# A minibinder against MutT, side chain by side chain

The surface this binder covers on the DNA mismatch repair protein MutT from Gemmatimonadetes spans several strands, a helix near the end of the chain, and a neighboring loop. It mixes nonpolar side chains with charged ones and exposed backbone.

Target sequence: MTGGRGSGARPSRTALALVIEAPGEAGETRRWLLVRRPDDDPDLPGVWGLPAGSHAGGETDEALVRRIGREKLGVEAEDLGRLSEGHLDRPGYRLEMRLHAARVVAGEPRVPQSVPGVTQYSEWDWKLPSELRGGADRGSLCCRLALDFAAASGA

Starting sequence of the 70-residue minibinder: NPNSFSGVIKRLRDLLREYVEKGKSPDDFEKKAKAIIEEARASGLLSESEIRFLEQIMQYFKFKLEEALQ

The predicted pose of the binder on its target:
């Protein structure tokens, strides 16, 4: 929705993606909860990325983290805080993406969920952050942010 | 709780904001951030895996500080 009368500024849409580390011992190879888009996805068919979702009007980051957990993974997720943010200009709007650390506090991840009208994933797995490169090369903002975070944080 | 995972992230973000605003040293940022993480480690609330993740987050924030000071 355009926000201003006579304004040249693009409206913003905001989204959030989750970095959830696999449970494990110190020294083990780090893996993140990654999800795969369905093979019939119009933009990024079969691409691995992070669990993500768009904010509803007035929704806080904490609320969206919990909602992504429920609607996309079938779990109770806890927001652990923002790691990074970025944007991508698209025709007609600016996409603003926030990357948050999160954890599963109840349940086991399952995909897809039976939630009408919610974009769903076809697979999930504990994968290396480097597995996001395919999505980043194909223009996924969440994958680019996540890889930038991993590289700058000591990869 | 300032020693929970989310509490430490908040403290690190607040420290980053201060250092960016005041143009303070990235090396001094790392020193103070390491002290914050060590306090959390000593509290016993966090696993070693969580502590290692916080150290990665600190390194990312230090990079953002270096970038901001250019």
């Amino acid at each position: 929705m355009t926000g201003g009368r006579g304004s040249g500024a693009r409206p913003s849409r905001t989204a959030l993606a989750l970095v959830i580390e696999a449970p494990g011992e110190a020294g083990e190879t780090r893996r993140w909860l990654l999800v795969r888009r369905p093979d019939d996805d119009p933009d990024l068919p079969g691409v691995w990325g992070l669990p993500a979702g768009s904010h509803a009007g007035g929704e806080t980051d904490e609320a969206l983290v919990r909602r992504i957990g429920r609607e996309k993974l079938g779990v109770e997720a806890e927001d652990l805080g923002r790691l990074s943010e970025g944007h991508l200009d698209r025709p007609g709007y600016r996409l603003e993406m926030r990357l948050h650390a999160a954890r599963v506090v109840a349940g086991e991840p399952r995909v897809p969920q039976s939630v009408p009208g919610v974009t769903q994933y076809s697979e999930w797995d504990w994968k290396l952050p480097s597995e996001l490169r395919g999505g980043a090369d194909r223009g996924s903002l969440c994958c680019r942010l996540a890889l930038d975070f991993a590289a700058a944080s000591g990869a | 709780n300032p020693n929970s995972f989310s509490g430490v992230i908040k403290r690190l973000r607040d420290l980053l904001r201060e250092y960016v605003e005041k143009g303070k040293s990235p090396d001094d940022f790392e020193k103070k951030a390491k002290a914050i993480i060590e306090e959390a480690r000593a509290s016993g609330l966090l696993s070693e895996s969580e502590i290692r993740f916080l150290e990665q987050i600190m390194q990312y924030f230090k990079f953002k500080l270096e970038e901001a000071l250019q």

The binder's helix 1 lies along the target strand carrying L80 and R82. Its helix 3 covers target L83, F149, A152 and S153, and reaches the loop around A26 and R30. All structures and binding outcomes here are computed, not measured. Each variant is made from and compared with the best design so far, called the reference.

## The middle of helix 3

What happens with I to M at position 57?

Prediction: Predicted affinity decreases sharply. Binder I57 rests against target L83 and F149, but with methionine the binder has no reliable placement. A longer, more flexible chain may fit this nonpolar spot poorly. The starting design remains the reference.

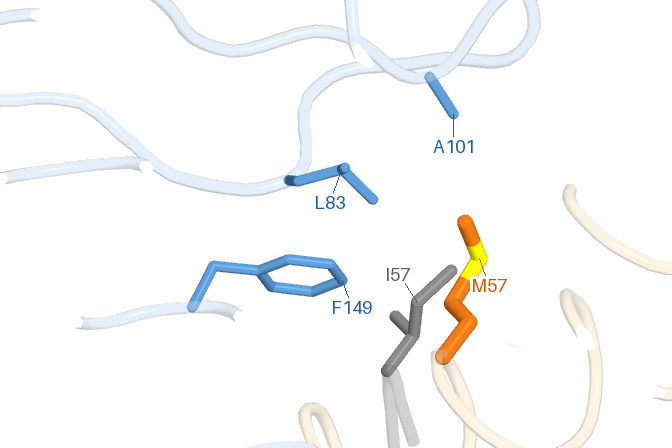
I to M at position 57 near target L83, A101 and F149, with the old side chain gray, the new one orange and target residues blue. The close-ups each come from a single predicted structure, whose polar contacts are dashed; some don't hold up in repeat predictions, and the text doesn't count them.

What about S to A at position 6 together with I to K at position 57?

Prediction: The pair is strongly disfavored by the calculation and is dropped. In the reference, S6 touches target L80 and I57 touches target L83 and F149; the variant's binding mode is uncertain. Burying lysine's charge is a plausible cost, though the two changes cannot be separated.

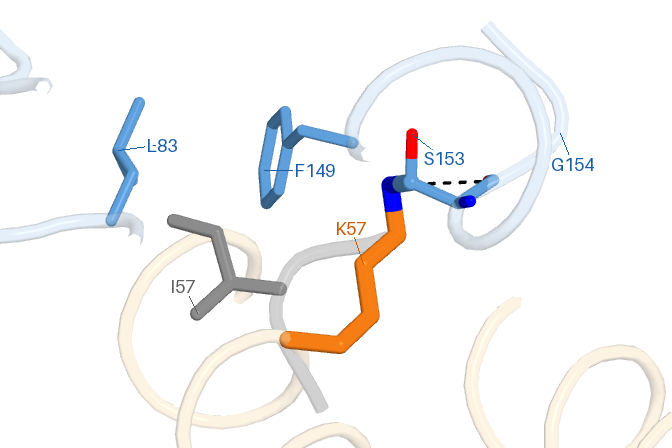
I to K at position 57, with target L83, F149, S153 and G154.

How does Q to S at position 59 fare?

Prediction: This variant is expected to be a weaker binder, so glutamine stays. Q59 lies against target S153, and serine may be too short to reach it, but there is no dependable modelled complex to confirm that.

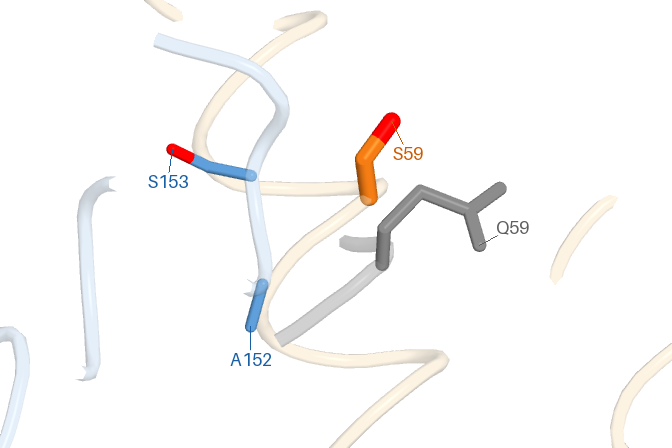
Q to S at position 59, beside target A152 and S153.

## The aromatic side chains of helix 3

What does F to Y at position 63 do?

Prediction: The predicted effect is positive, and Y63 enters the reference. Both rings sit against target A152, while binder Q56 picks up a contact with target A155. The added hydroxyl may suit a partly exposed position, although it shows no hydrogen bond to the target.

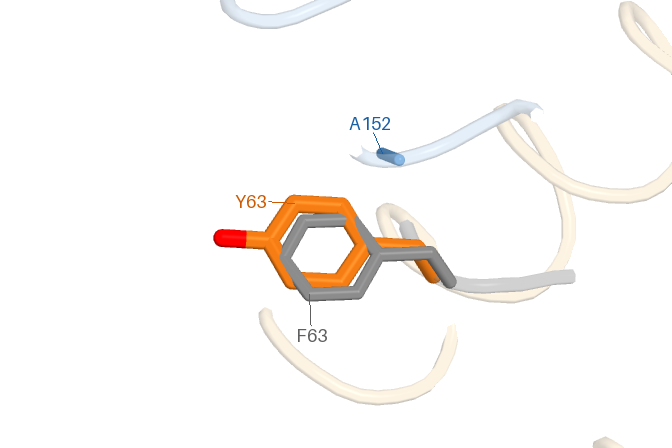
F to Y at position 63, beside target A152.

And Y to T at position 63?

Prediction: Predicted affinity is about the same, and Y63 is kept. Threonine touches target A152 as tyrosine does, suggesting that this contact needs no ring.

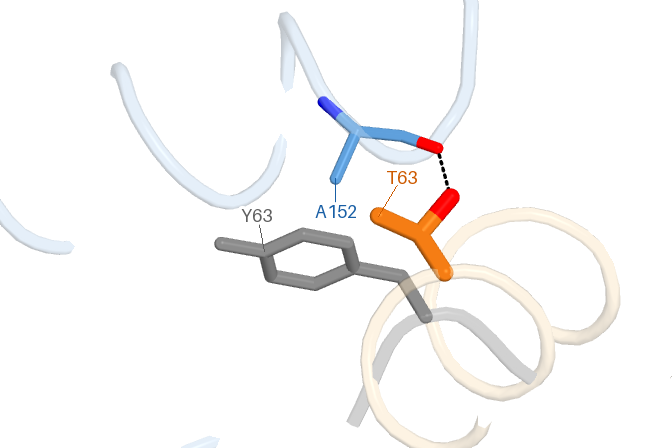
Y to T at position 63, beside target A152.

What follows from Y to L at position 60?

Prediction: A much weaker binder is expected, so tyrosine stays. Y60 spans target S84, F149, A152 and S153, whereas the leucine variant cannot be placed with confidence. Leucine probably lacks the breadth to bridge strand and helix.

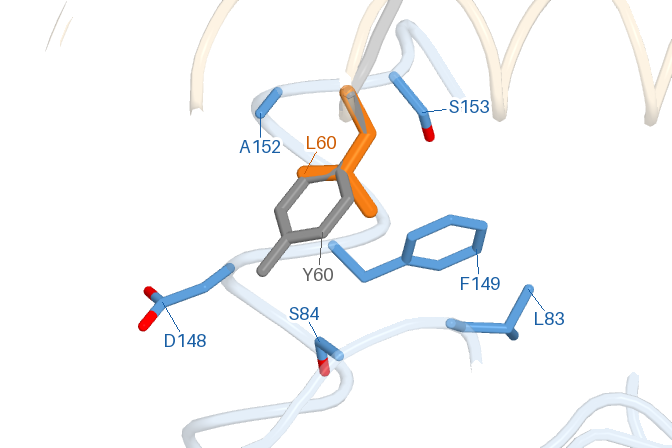
Y to L at position 60, overlaid on the reference pose, with target residues including S84, F149, A152 and S153.

How about F to L at position 53?

Prediction: The predicted effect is strongly negative, and F53 is retained. Its ring lies against target E21 and F149, and no convincing complex emerges with leucine. Being nonpolar is apparently not enough here.

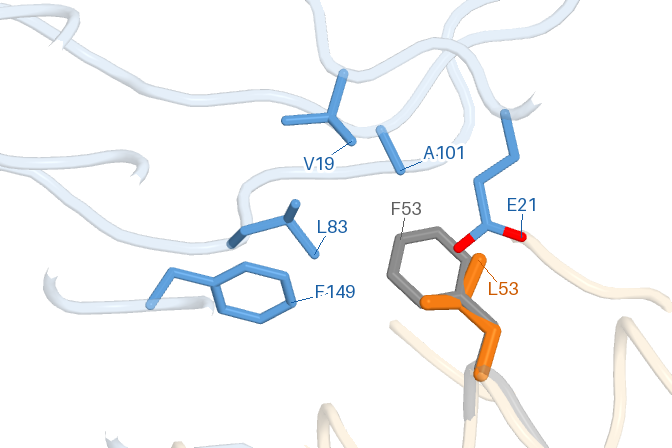
F to L at position 53, overlaid on the reference pose, with target V19, E21, L83, A101 and F149.

What if F to H at position 53 accompanies I to Y at position 57?

Prediction: The calculation heavily disfavors this pair, leaving the reference as it is. Both original residues touch target F149, and replacing them leaves the docking unresolved. Polar groups may be unwelcome on this patch, but this variant cannot apportion the blame.

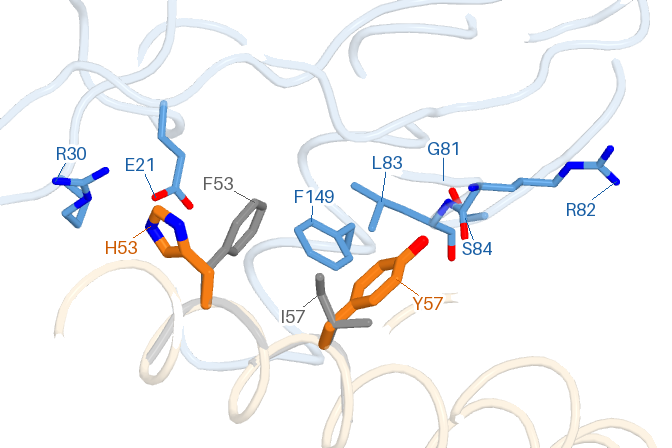
F to H at position 53 and I to Y at position 57, overlaid on the reference pose, with target residues including E21, L83 and F149.

## The target's loop and strand

What is the effect of Q to S at position 56?

Prediction: The predicted effect is neutral, so Q56 stays. In the reference it touches target S153 and A155. Serine keeps the first contact and trades the second for a hydrogen bond to target R30, perhaps an even exchange.

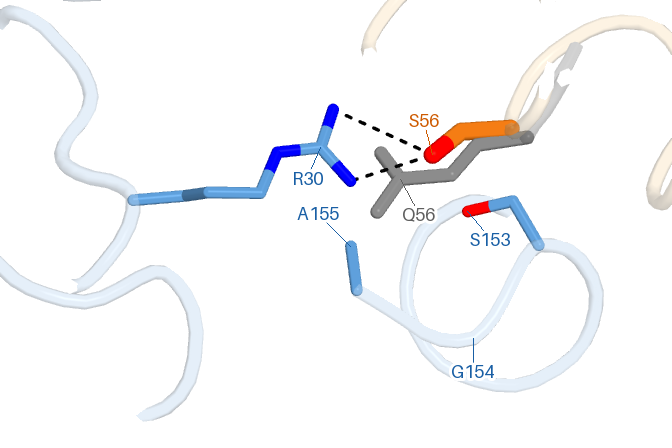
Q to S at position 56, with target R30, S153, G154 and A155.

On helix 1, how does I to F at position 9 compare?

Prediction: Predicted affinity holds roughly level, and I9 is kept. Isoleucine covers target L80 and G81, while phenylalanine shifts to G81 and R82. Binder F53 gains target V19, but S6 loses target L80, and R13 loses its packing and backbone hydrogen bond with target R82. The larger ring seems to rearrange contacts without net benefit.

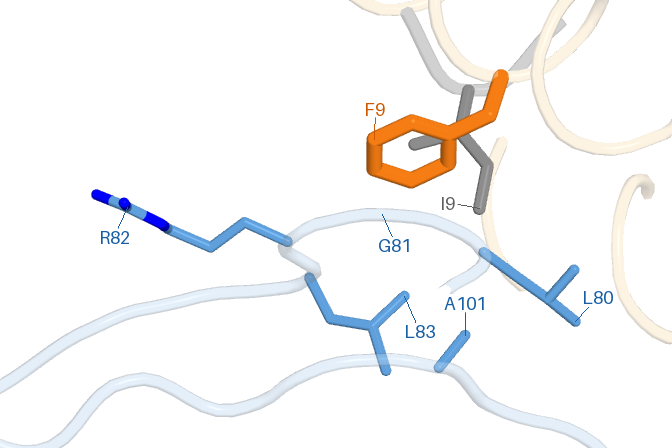
I to F at position 9, with target L80, G81, R82, L83 and A101.

What comes of R to E at position 52?

Prediction: Predicted affinity increases greatly, and E52 joins the reference. R52 only grazes target R30, another positive side chain. Glutamate forms a salt bridge with it, hydrogen bonds to the backbone of target G27, and rests against A26. Binder S49 also gains a contact with target E25 and a hydrogen bond to R30, although R13 loses its hydrogen bond to target R82. Complementary charge probably lets helix 3 engage the loop.

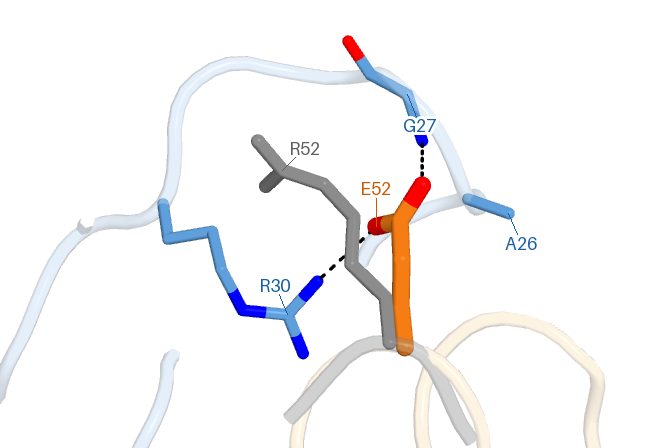
R to E at position 52, with target A26, G27 and R30.

## Across both binding helices

Where does Q to K at position 59 lead?

Prediction: The calculation has no clear preference, and Q59 remains. Both side chains touch target S153. Given the serine result, length may matter more here than charge.

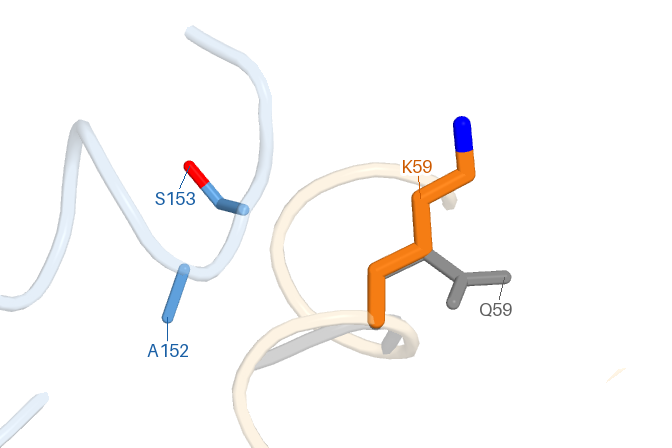
Q to K at position 59, beside target A152 and S153.

What happens with F to V at position 53?

Prediction: This variant is expected to be a far weaker binder and is set aside. F53 contacts target E21 and F149, while valine yields no trustworthy arrangement. Like leucine, it probably cannot fill the ring's space.

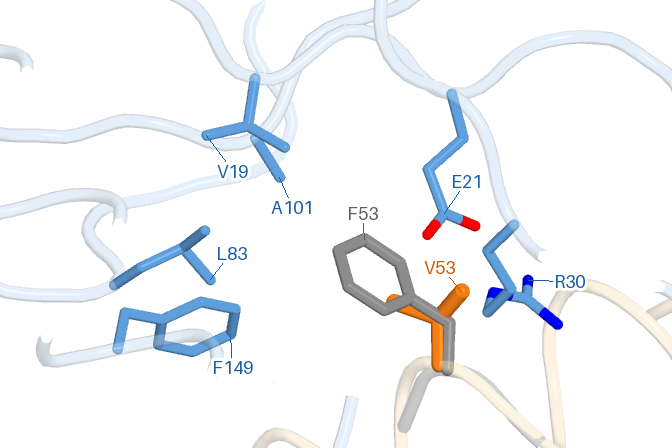
F to V at position 53, overlaid on the reference pose, with target residues including E21, L83, A101 and F149.

How do F to M at position 5 and R to N at position 13 fare together?

Prediction: The pair is favored by the calculation, and both changes carry forward. M5 touches target L80 as F5 does. R13 presses a positive charge close to target R82, whereas neutral N13 hydrogen bonds to that residue's backbone. Binder F53 gains target L83 and A101, while S49 loses target E25 and Q59 loses target S153. Relief of repulsion is a plausible explanation, but neither change is tested alone.

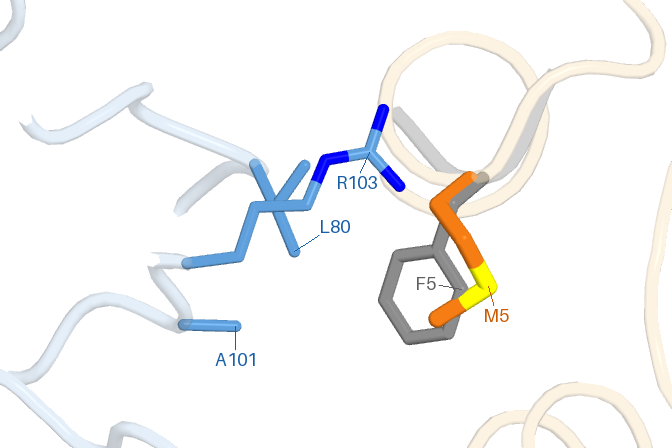
F to M at position 5, with target L80, A101 and R103.

What about I to T at position 9 with Y to H at position 63?

Prediction: Predicted affinity decreases steeply, and neither change is kept. T9 preserves the contacts with target L80 and G81 and adds a hydrogen bond to the L80 backbone, and H63 still touches target A152. These local contacts do not explain the drop. Losses elsewhere might: binder S49 and Y60 lose hydrogen bonds to target R30 and S84, respectively, and F53 loses target L83.

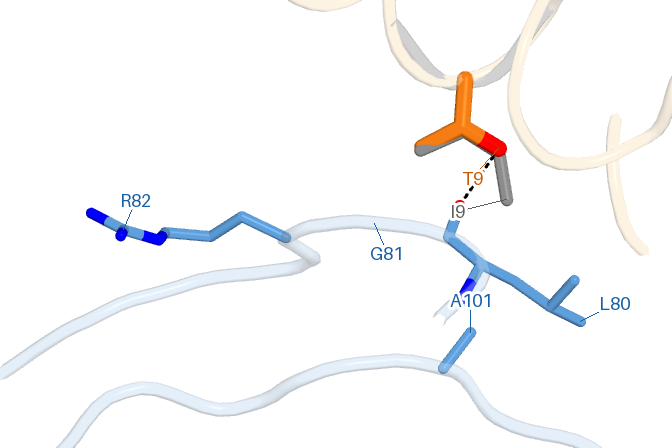
I to T at position 9, with target L80, G81, R82 and A101.

What does I to Y at position 57 do alone?

Prediction: The predicted effect is large and negative, so I57 stays. Isoleucine fits against target L83 and F149, but tyrosine leaves the binder's position in doubt. As with methionine, a mismatch in shape seems likely.

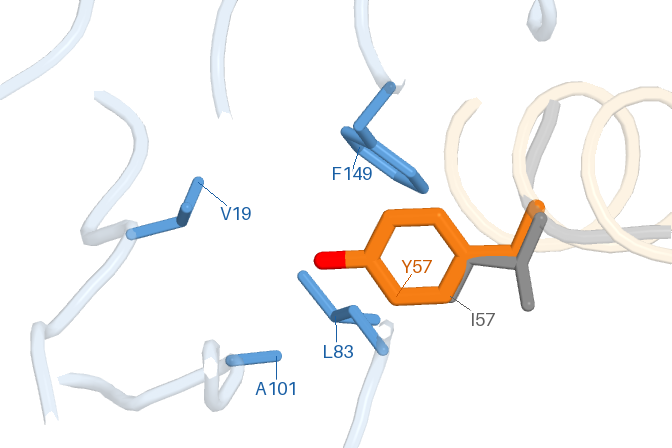
I to Y at position 57, with target V19, L83, A101 and F149.

How does I to S at position 9 combine with F to A at position 53?

Prediction: A much weaker binder is expected, and the reference stands. I9 covers target L80 and G81, and F53 covers target E21, L83, A101 and F149. With both shortened, no well-defined complex is predicted. Lost nonpolar packing is the likely cause, with each change's share unknown.

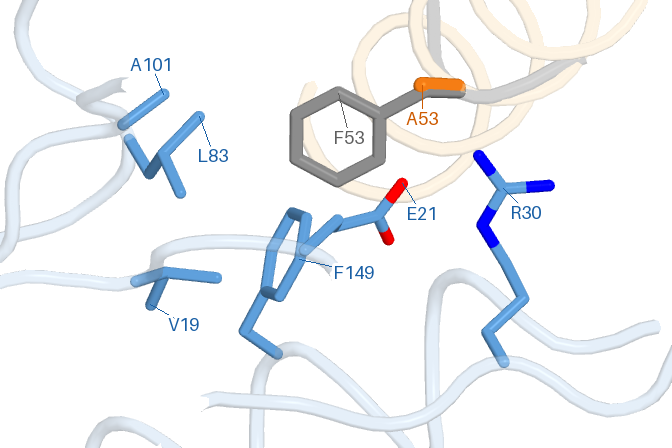
F to A at position 53, overlaid on the reference pose, with target residues including E21, L83, A101 and F149.

## The whole interface

The best design overall carries F to M at position 5, R to N at position 13, R to E at position 52 and F to Y at position 63. It is expected to be a much stronger binder than the start, and its interface is predicted with confidence.

Its sequence: NPNSMSGVIKRLNDLLREYVEKGKSPDDFEKKAKAIIEEARASGLLSESEIEFLEQIMQYFKYKLEEALQ

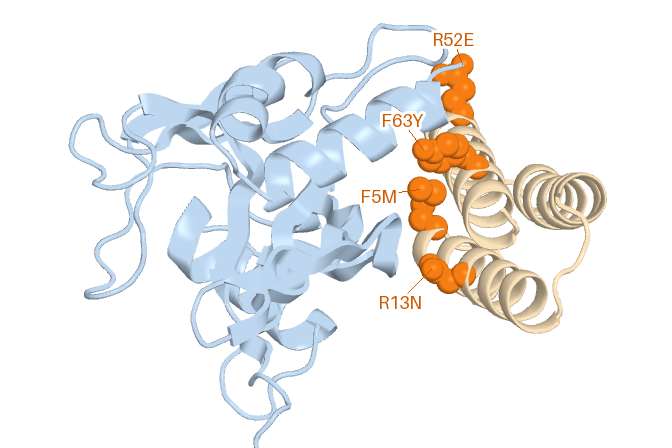
The final complex, with the target pale blue, the binder pale orange and side chains that differ from the start as orange spheres.

Against this target, the predictions favor a core of binder F53, I57 and Y60 around target L83 and F149: two broad rings flanking a compact, branched nonpolar side chain. Beside that core they favor a negative charge at position 52, facing target R30. On helix 1, they favor a sizeable nonpolar residue at position 9 and, as a pair, M5 against target L80 with neutral N13 at the target R82 backbone.

The calculation allows more freedom elsewhere on the binder, accepting glutamine or serine at 56, glutamine or lysine at 59, and tyrosine or threonine at 63. It argues against serine at 59, against arginine facing target R30 and possibly R82, and above all against shrinking or reshaping the three core side chains, even with nonpolar replacements.